Supplementary Note: Sequential substitution trials in an antibody Fv directed at a cupin domain-containing protein

The target was a cupin domain-containing protein from Holophagaceae, whose residues are written below without a prefix: MTFTNRLSLAATLLLPGAFTLLHAQAPAVASTTLLRTGTAWTGAPLVYPRLEHPEIQTVLVEIAPGAATAWHKHPMDNIAYILEGSLRLELEDGTTRTFQKGEAFAEVVNTWHRGVNVGTAPLKILVVYTGEKGTPLSILKDASKPGEH

The starting binder was an antibody Fv, with heavy-chain residues prefixed H:, light-chain residues prefixed L:, and each chain numbered sequentially: VH: QVQLLESGGKLVKPGGSLRLSCAASGFTFSDYLMIWIRQAPGKGLEWISYILPNPKDAIYADSLMGRFTISRDNAKNSLYLQMNSLRTEDTAVYYCARQELQGDKPWDPTKGIDHWGQGTLVTVSS VL: DIVMTQSPLSLPVTPGEPASISCRSSQSLQFSNGTNYLEWYLQKPGQSPQLLIYLASNRASGVPDRFSGSGSGTDFTLKISRVEAEDAGVYYCMQRYKPPRTFGGGTKVEIK

Modelled complex:
């Protein structure tokens, strides 16, 4: 009868990439840490200011393939999660970092940046802003269009 | 004045190679998505590829992947298309085009392809 | 790939009369914020294409008010309220929702 207890344990341990299917039981509740950080994605320290009238705003941002946001900055802490697609964040000094679906990050604060969709899928980003009531989420660097003379 | 001027189109035998160039002027080239589109004689428009301001970021039509390479030189305000293993069905006028990378506000969508070159004719024939 | 189907293929029009061109996509071109990634281009005889309408309904710079775009999702329409002789040419819809970017087969507008 022990041979009938060959439950997926032994067989799954022999699979190439045995990581795939040792499925005897999933936990009823599970968690996965997506982000644990004291710094923005650039390494800049995060600061939690005291807010008299806190207001959380959650925004869904969508960017078509081959498009970017305008250059802007956020006057408050914000965190982002990539729902779909590929995002490259860019600073004016040429610093960049690319994030894929399933990644989370802390965005820069009061720092000029833009986001570029460098993939082939529509980019979808969930962003949570944690600021003072009445403060705009974004400050534009310039309202100009590229390249017309 | 915005200008896009393609060059390099000529008669080439099947299996040959050809490099097209597009000289850009009148705008900040490095701020734009650059695009190649072709039109076979008497036929409709076919998108080939685009390239972002970062030259490593290029996307191609699947049928052309591996034969055609888009590139750009932002210092020279130039867009290129390297075409290898040419076939008779690659006979077309090849257009250089541009598109804004960003809208007016951070979340605004971009406009479409707002300027096209005059095209350069590539003929692939034995 | 997203297939773009235009109708009609040919559209003879008397000057001063309206014209309507249909474009249908094989899947939705709409983002959740309501933006539709559909453009209209005109290629006049012997010329390069030019942008008429972007994001389904916005006229490009310099495009006369007689041109209008409408529709959402999978069904789009270009209308010319009163056709002029200079409007002759081939009209193409294009999607830029995702690569590969694809054009409709074109609608040839002829002035009779």
């Amino acid at each position: 009868m022990t041979f009938t207890n060959r439950l997926s344990l032994a067989a799954t341990l022999l699979l190439p990439g045995a990581f795939t299917l040792l499925h005897a039981q999933a936990p009823a509740v599970a968690s996965t840490t997506l982000l644990r950080t004291g710094t923005a994605w650039t390494g800049a320290p995060l600061v939690y200011p005291r807010l008299e009238h806190p207001e959380i705003q959650t925004v869904l941002v969508e960017i078509a393939p081959g498009a970017a946001t305008a250059w802007h900055k956020h006057p408050m802490d914000n965190i982002a999660y990539i729902l779909e697609g590929s995002l490259r964040l860019e600073l004016e000094d040429g610093t960049t970092r690319t994030f894929q679906k399933g990644e989370a990050f802390a965005e820069v604060v009061n720092t000029w940046h833009r986001g570029v969709n460098v993939g082939t899928a529509p980019l979808k980003i969930l962003v949570v802003y944690t600021g003072e009531k009445g403060t705009p989420l974004s400050i534009l660097k310039d309202a100009s269009k590229p390249g017309e003379h | 004045q915005v200008q896009l001027l393609e060059s390099g189109g000529k008669l080439v035998k099947p299996g040959g190679s050809l490099r097209l160039s597009c000289a850009a002027s009148g705008f900040t080239f490095s701020d734009y998505l650059m695009i190649w589109i072709r039109q076979a004689p008497g036929k409709g428009l076919e998108w080939i590829s685009y390239i972002l301001p970062n030259p490593k970021d290029a996307i191609y039509a699947d049928s052309l992947m591996g034969r055609f390479t888009i590139s750009r030189d932002n210092a020279k305000n130039s867009l290129y298309l390297q075409m290898n293993s040419l076939r008779t069905e690659d006979t077309a006028v090849y257009y250089c085009a541009r598109q804004e990378l960003q809208g007016d506000k951070p979340w605004d969508p971009t406009k479409g392809i707002d300027h096209w070159g005059q095209g350069t004719l590539v003929t692939v024939s034995s | 790939d997203i297939v773009m189907t235009q109708s009609p293929l040919s559209l003879p029009v008397t000057p001063g009369e309206p014209a309507s061109i249909s474009c249908r996509s094989s899947q939705s071109l709409q983002f959740s914020n309501g933006t539709n990634y559909l453009e209209w281009y005109l290629q006049k005889p012997g010329q390069s294409p030019q942008l008429l309408i972007y994001l389904a309904s916005n006229r490009a710079s310099g495009v006369p008010d007689r041109f209008s775009g409408s529709g959402s999702g999978t069904d789009f329409t270009l209308k010319i309220s009163r056709v002029e002789a200079e409007d002759a040419g081939v009209y193409y819809c294009m999607q830029r929702y995702k690569p590969p970017r694809t054009f409709g087969g074109g609608t040839k507008v002829e002035i009779k």

All structures, contacts and changes in binding described here are computational estimates, and none was measured.

Trial 1 introduced H:Pro106→Val in CDR-H3. Benchmarked against the template, here the starting design, the variant was predicted to rank far lower for binding. H:Pro106 had packed against His72 and Leu140 of the target. With valine in its place, the model gave no reliable placement of the binder, so no replacement contacts could be read. Valine is also hydrophobic, so a loss of greasy character does not explain the result; the change in backbone freedom on removing proline may have mattered. The template was unchanged.

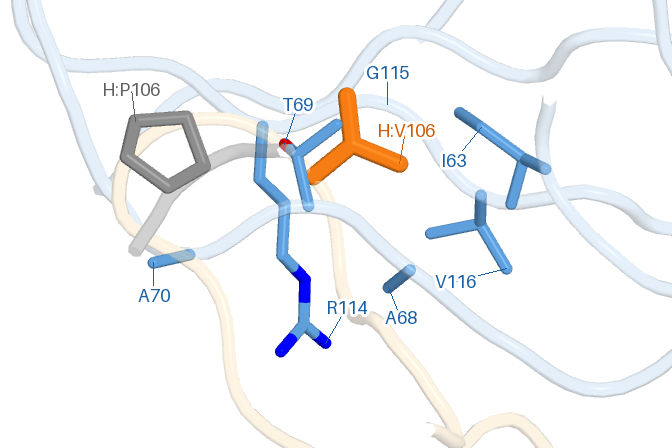
Close-up of H:Pro106→Val laid onto the earlier design's pose, with the old side chain in gray, the new one in orange and target residues, including Ala68, Thr69 and Ala70, in blue. Dashes in these pictures mark polar contacts in a single prediction; the text follows the consensus of the predictions, so the two can differ.

Trial 2 combined H:Gly26→Ile in CDR-H1 + L:Asn33→Asp in CDR-L1. The double variant was scored against the template, and its predicted binding was judged far worse. H:Gly26 had made no lasting contact with the target, while L:Asn33 had only grazed Glu62. Neither new residue could be placed with confidence. Aspartate would bring a negative charge towards the negative Glu62, a plausible penalty, but the pair does not show how much each substitution contributed. The template was retained.

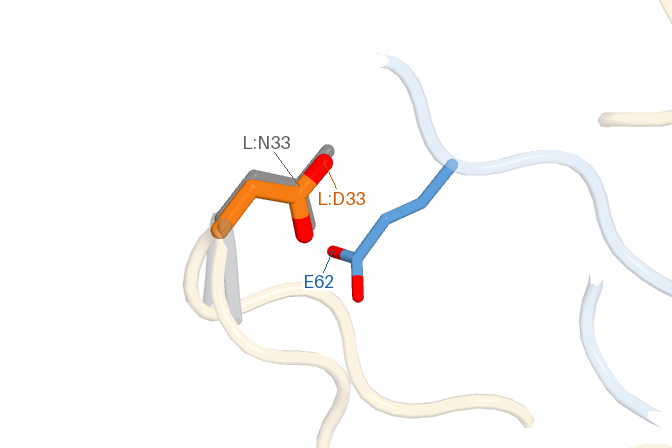
Close-up of L:Asn33→Asp laid onto the earlier design's pose, with target residue Glu62.

Trial 3 made a single substitution in CDR-L3, L:Pro99→Ala. Following this change, the target was predicted to be bound better than by the template. L:Pro99 had packed on Pro65 and Thr120 of the target. L:Ala99 kept the packing on Thr120 and added a backbone-to-backbone hydrogen bond with the same residue, while the contact with Pro65 was no longer listed. Alanine constrains the backbone less than proline does, which may have helped the chain to form this bond. L:Pro99→Ala was carried forward, and the variant became the new template.

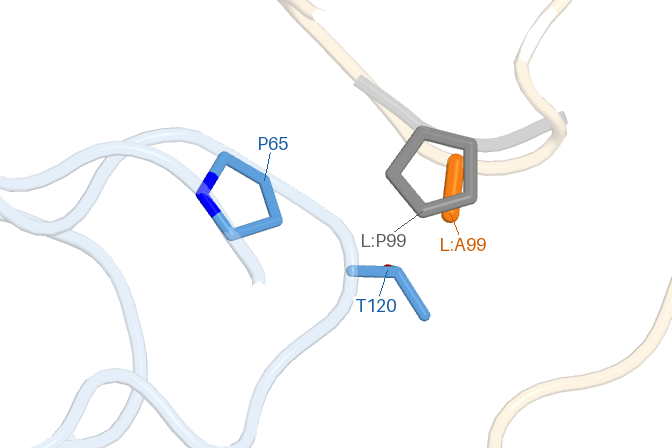
Close-up of L:Pro99→Ala, with target residues Pro65 and Thr120.

Trial 4 paired H:Leu52→Pro in CDR-H2 + L:Arg96→Gly in CDR-L3. Compared with the template, these substitutions were predicted to produce far looser binding. H:Leu52 had packed on Gly66 and Val118 of the target, and L:Arg96 had lightly touched Ala64 and Pro65. Both positions lost a dependable modelled placement. Proline is shorter than leucine and more rigid, so it may have served poorly in the hydrophobic contact, although the effect of the glycine cannot be separated from it. The template stayed as it was.

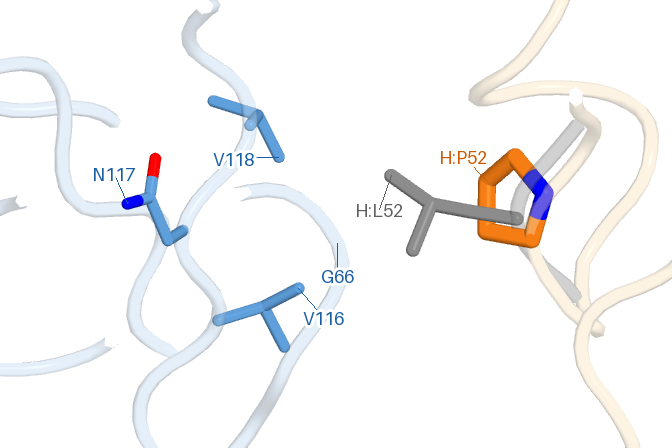
Close-up of H:Leu52→Pro laid onto the earlier design's pose, with target residues Gly66, Val116, Asn117 and Val118.

Trial 5 tested L:Tyr97→Phe in CDR-L3. Predicted binding strength for the variant seemed level with that of the template. The tyrosine had packed on Pro122 of the target, and the phenylalanine did the same. Elsewhere, H:Leu52 gained packing on Val116, without a clear change in the prediction. The two side chains differ only by a hydroxyl group, so the shared aromatic ring probably supplied most of what this position contributed. The substitution was not carried forward.

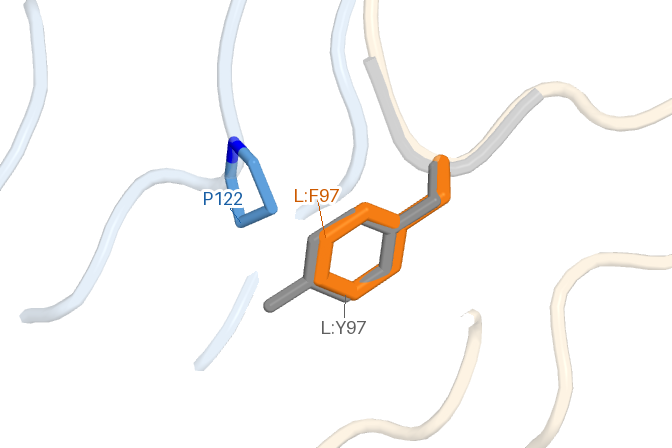
Close-up of L:Tyr97→Phe, with target residue Pro122.

Trial 6 joined H:Pro106→Ile in CDR-H3 + L:Ser32→Met in CDR-L1. Benchmarked against the template, the double variant was predicted to rank far lower for binding. In the template, H:Pro106 packed on Leu140; the isoleucine instead brushed Gly66, Ala68 and Val116. L:Ser32 had bonded to Glu62 through both its backbone and its side chain, whereas L:Met32 only packed against that residue. Methionine has no hydroxyl group with which to replace the serine side chain's hydrogen bond, a likely cost, but the shares of the two substitutions remain unresolved. The template was kept.

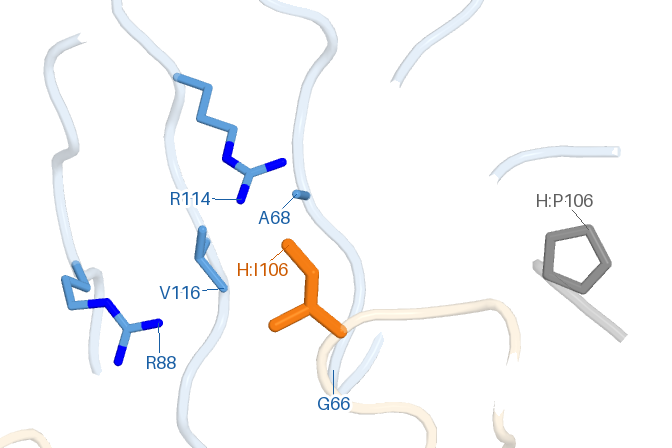
Close-up of H:Pro106→Ile with the old binder laid onto the new pose, and target residues including Gly66, Ala68 and Val116.

Trial 7 combined H:Leu33→Ser in CDR-H1 + H:Leu101→Ile in CDR-H3. The variant was scored against the template, and its predicted binding was judged far worse. H:Leu33 had made a light contact with Gly66. H:Leu101 had packed on Ala67 and Ala68 and shared a backbone-to-backbone hydrogen bond with Ala68. Neither replacement had a trustworthy modelled position. Serine is smaller and more polar than leucine, which may suit a nonpolar contact less well, but this trial alone could not separate the two changes. The template did not change.

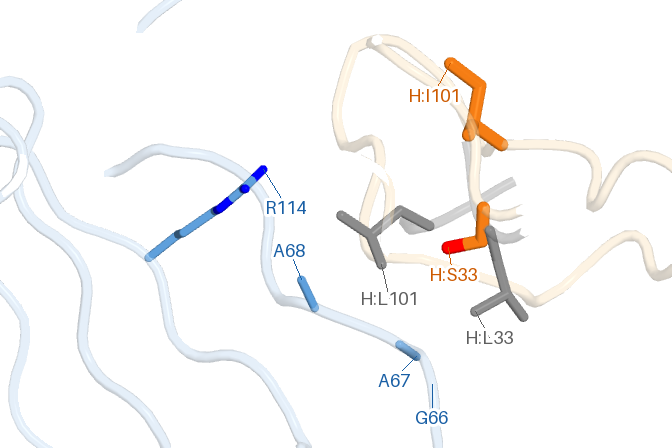
Close-up of H:Leu33→Ser and H:Leu101→Ile laid onto the earlier design's pose, with target residues Gly66, Ala67, Ala68 and Arg114.

Trial 8 paired H:Tyr50→Asp in CDR-H2 + L:Ser32→Lys in CDR-L1. Following these substitutions, the target was predicted to be bound far worse than by the template. The side chain of H:Tyr50 had hydrogen-bonded to the backbone of Gly66 and packed on the same residue; H:Asp50 had no lasting contact. L:Lys32 packed on Glu62 and formed a salt bridge with it, in place of the two hydrogen bonds made by L:Ser32. The binder also settled in a different pose. The new charge pair evidently did not offset the other changes, among which the loss of tyrosine's aromatic surface may have counted. The template was again retained.

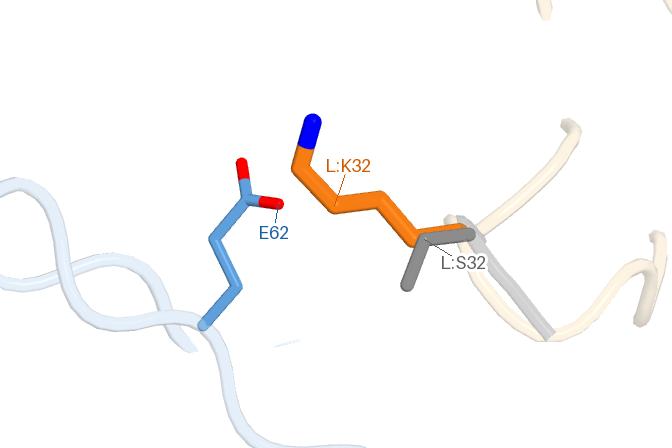
Close-up of L:Ser32→Lys with the old binder laid onto the new pose, and target residue Glu62.

Trial 9 introduced H:Leu101→Pro in CDR-H3 + L:Phe31→Trp in CDR-L1. Compared with the template, the pair was predicted to produce far looser binding. H:Leu101 had held Ala67 and Ala68 by packing and Ala68 by a backbone-to-backbone hydrogen bond, while L:Phe31 had packed on Glu62, Ile63, Ala64 and Pro122. No confident placement emerged for either new side chain. Proline restricts the backbone and could have disturbed the bond to Ala68, but the larger tryptophan may equally have contributed. Neither substitution was adopted.

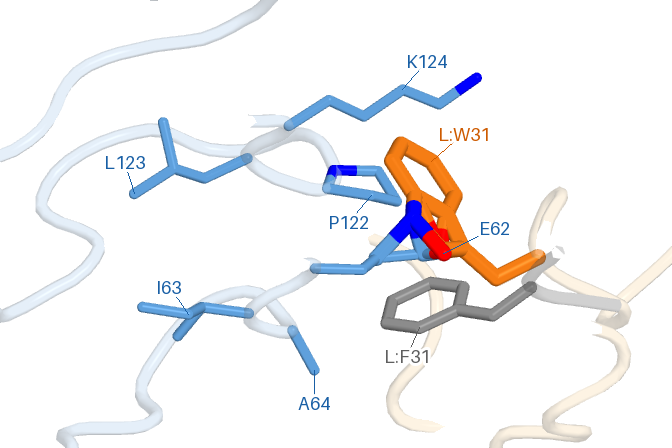
Close-up of L:Phe31→Trp, with target residues including Glu62, Ile63, Ala64 and Pro122.

Trial 10 returned to H:Pro106→Val, now in the template carrying L:Ala99. Predicted binding strength for the variant seemed far lower than for the template. The proline had packed on Leu140, and the valine again lacked a reliable modelled position. As in trial 1, hydrophobicity alone does not account for the result, and the missing pose leaves its cause open. The template remained in place.

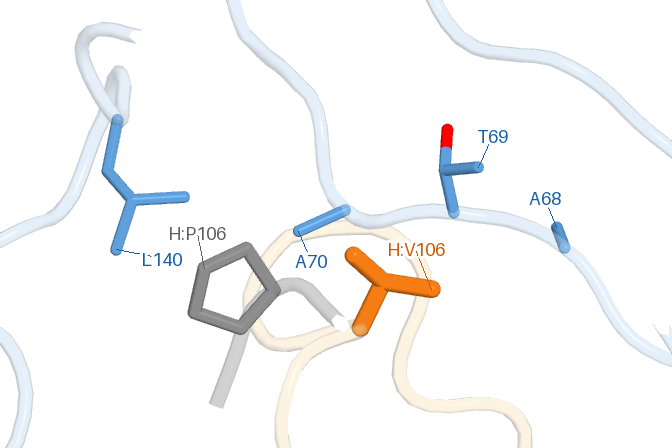
Close-up of H:Pro106→Val laid onto the earlier design's pose, with target residues Ala68, Thr69, Ala70 and Leu140.

Trial 11 tested H:Lys56→Arg in CDR-H2. Benchmarked against the template, the variant was predicted to rank about equally for binding. The lysine had made no steady contact with the target, and the arginine came close to Arg88, which carries the same positive charge. The substitution preserved the charge of the binder, which may be why so little changed. It was not carried forward.

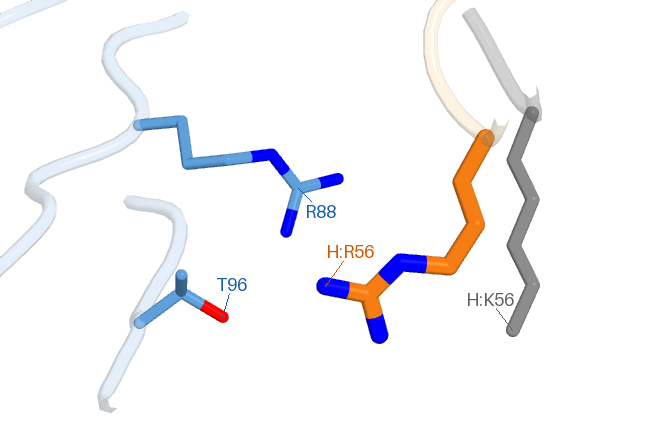
Close-up of H:Lys56→Arg, with target residues Arg88 and Thr96.

Trial 12 combined H:Asn54→His in CDR-H2 + L:Tyr97→Phe in CDR-L3. The variant was scored against the template, and its predicted binding was judged about equivalent. H:Asn54 had only skimmed Arg88, whereas H:His54 packed on it. L:Phe97 kept the tyrosine's packing on Pro122. H:Leu52 also gained contact with Val116, and H:Trp107 with Leu140. These additions brought no clear predicted benefit, and the contacts do not explain why. The template was unchanged.

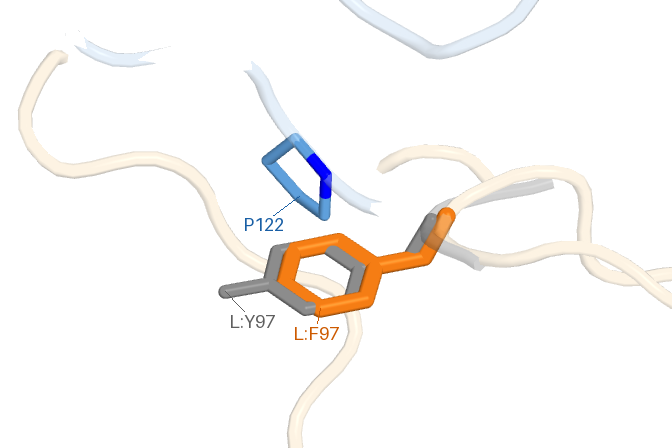
Close-up of L:Tyr97→Phe in the paired variant, with target residue Pro122.

Trial 13 paired H:Leu52→His in CDR-H2 + H:Leu101→Ile in CDR-H3. Following these substitutions, the target was predicted to be bound about as well as by the template. H:His52 kept packing on Gly66 but lost Val118. H:Ile101 kept the backbone-to-backbone hydrogen bond with Ala68 but lost the packing on Ala67 and Ala68. H:Leu33 gained packing on Gly66, which may have compensated in part. H:Leu101→Ile was therefore tolerable in this setting, casting more suspicion on H:Leu33→Ser in trial 7 without proving it responsible. Neither substitution was carried forward.

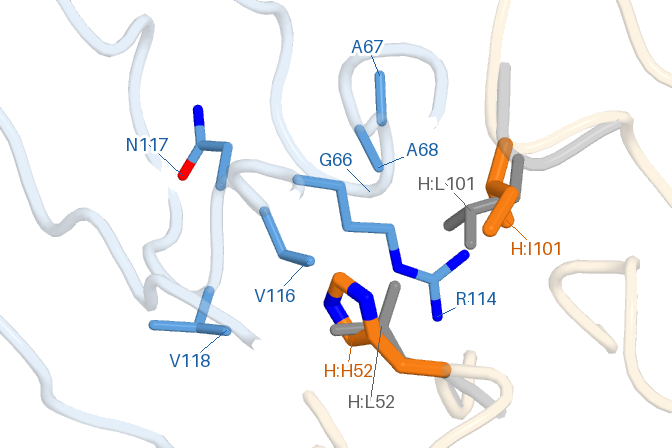
Close-up of H:Leu52→His and H:Leu101→Ile, with target residues including Gly66, Ala67, Ala68 and Val118.

Trial 14 joined two neighboring CDR-H3 substitutions, H:Lys105→Gly + H:Pro106→Val. Compared with the template, the pair was predicted to produce tighter binding. H:Lys105 had made no steady contact, and H:Gly105 only grazed Ala70. H:Pro106 had packed on Leu140; H:Val106 packed on His72, Ser138 and Leu140 and formed a backbone-to-backbone hydrogen bond with Ala70. H:Thr110 also gained packing on Ala67. Because valine alone had fared far worse in the same template, its success here depended on the glycine beside it, perhaps because glycine gives the loop more freedom. Glycine alone was not tried. Both substitutions were carried forward in a new template.

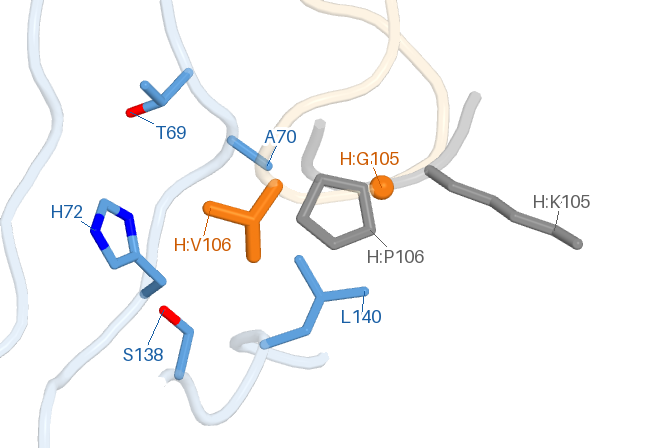
Close-up of H:Lys105→Gly and H:Pro106→Val, with target residues Thr69, Ala70, His72, Ser138 and Leu140.

Trial 15 combined H:Lys56→Arg in CDR-H2 + L:Tyr97→Phe in CDR-L3 on this latest template. Predicted binding strength for the variant seemed about level with that of the template. H:Arg56 again lay near the like-charged Arg88, where the lysine had made no steady contact, and L:Phe97 again packed on Pro122 as the tyrosine had. Both replacements conserved the main character of the original side chain, consistent with the small effect. The template was retained.

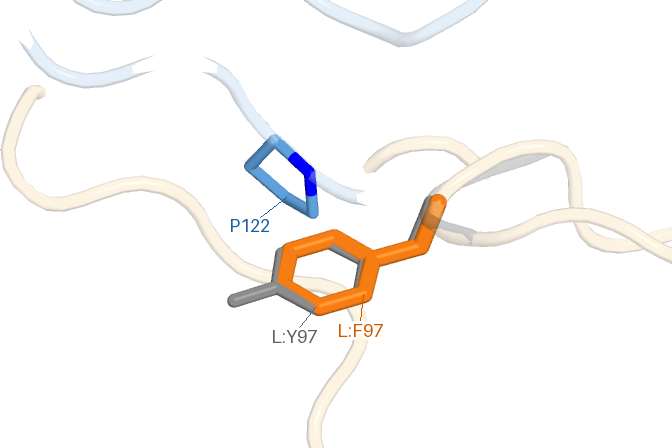
Close-up of L:Tyr97→Phe in the paired variant, with target residue Pro122.

The overall best design was thus the one from trial 14, which carried L:Pro99→Ala, H:Lys105→Gly and H:Pro106→Val. It was predicted to bind far better than the starting design, with a confidently modelled interface.

Final design: VH: QVQLLESGGKLVKPGGSLRLSCAASGFTFSDYLMIWIRQAPGKGLEWISYILPNPKDAIYADSLMGRFTISRDNAKNSLYLQMNSLRTEDTAVYYCARQELQGDGVWDPTKGIDHWGQGTLVTVSS VL: DIVMTQSPLSLPVTPGEPASISCRSSQSLQFSNGTNYLEWYLQKPGQSPQLLIYLASNRASGVPDRFSGSGSGTDFTLKISRVEAEDAGVYYCMQRYKAPRTFGGGTKVEIK

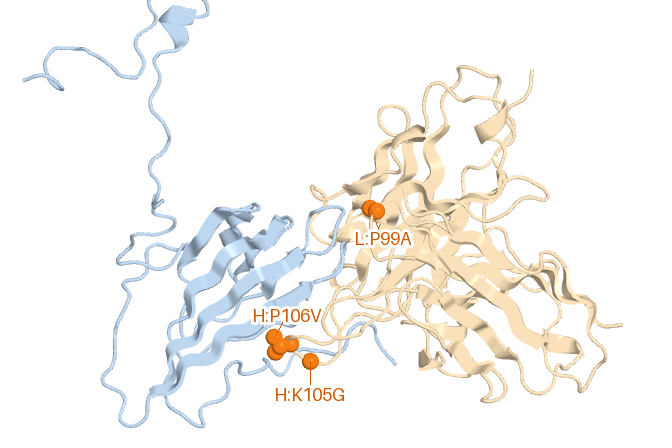
The whole final complex, with the target in pale blue, the binder in pale orange and the side chains that differ from the start as orange spheres.

Taken together, the predictions favored a largely hydrophobic contact surface fixed by a few polar bonds. In CDR-H3, position H:106 favored valine against His72, Ser138 and Leu140, but only with glycine at H:105; valine alone should be avoided, and isoleucine fared badly in a pair. H:101 suited leucine, with isoleucine tolerated in one pair but not another, while proline there appeared only in a failed pair. In CDR-L3, L:99 favored a small alanine that bonds to Thr120 through its backbone, and L:97 needed an aromatic ring on Pro122, with tyrosine and phenylalanine about equal.

Other lessons are less certain because substitutions came together. The predictions favored keeping tyrosine at H:50 for Gly66, serine at L:32 for its bonds to Glu62, and phenylalanine at L:31 for the pocket-side contacts with Glu62, Ile63, Ala64 and Pro122. A hydrophobic residue at H:33 and leucine at H:52 also looked sound, although histidine at H:52 was tolerated in a pair. H:Asp57, never varied, paired its negative charge with Arg88 and would be sensible to keep. Near Arg88, changes at H:54 and H:56 brought no clear gain. Proline in the contacting loops, and added negative charge near Glu62, are best approached with caution.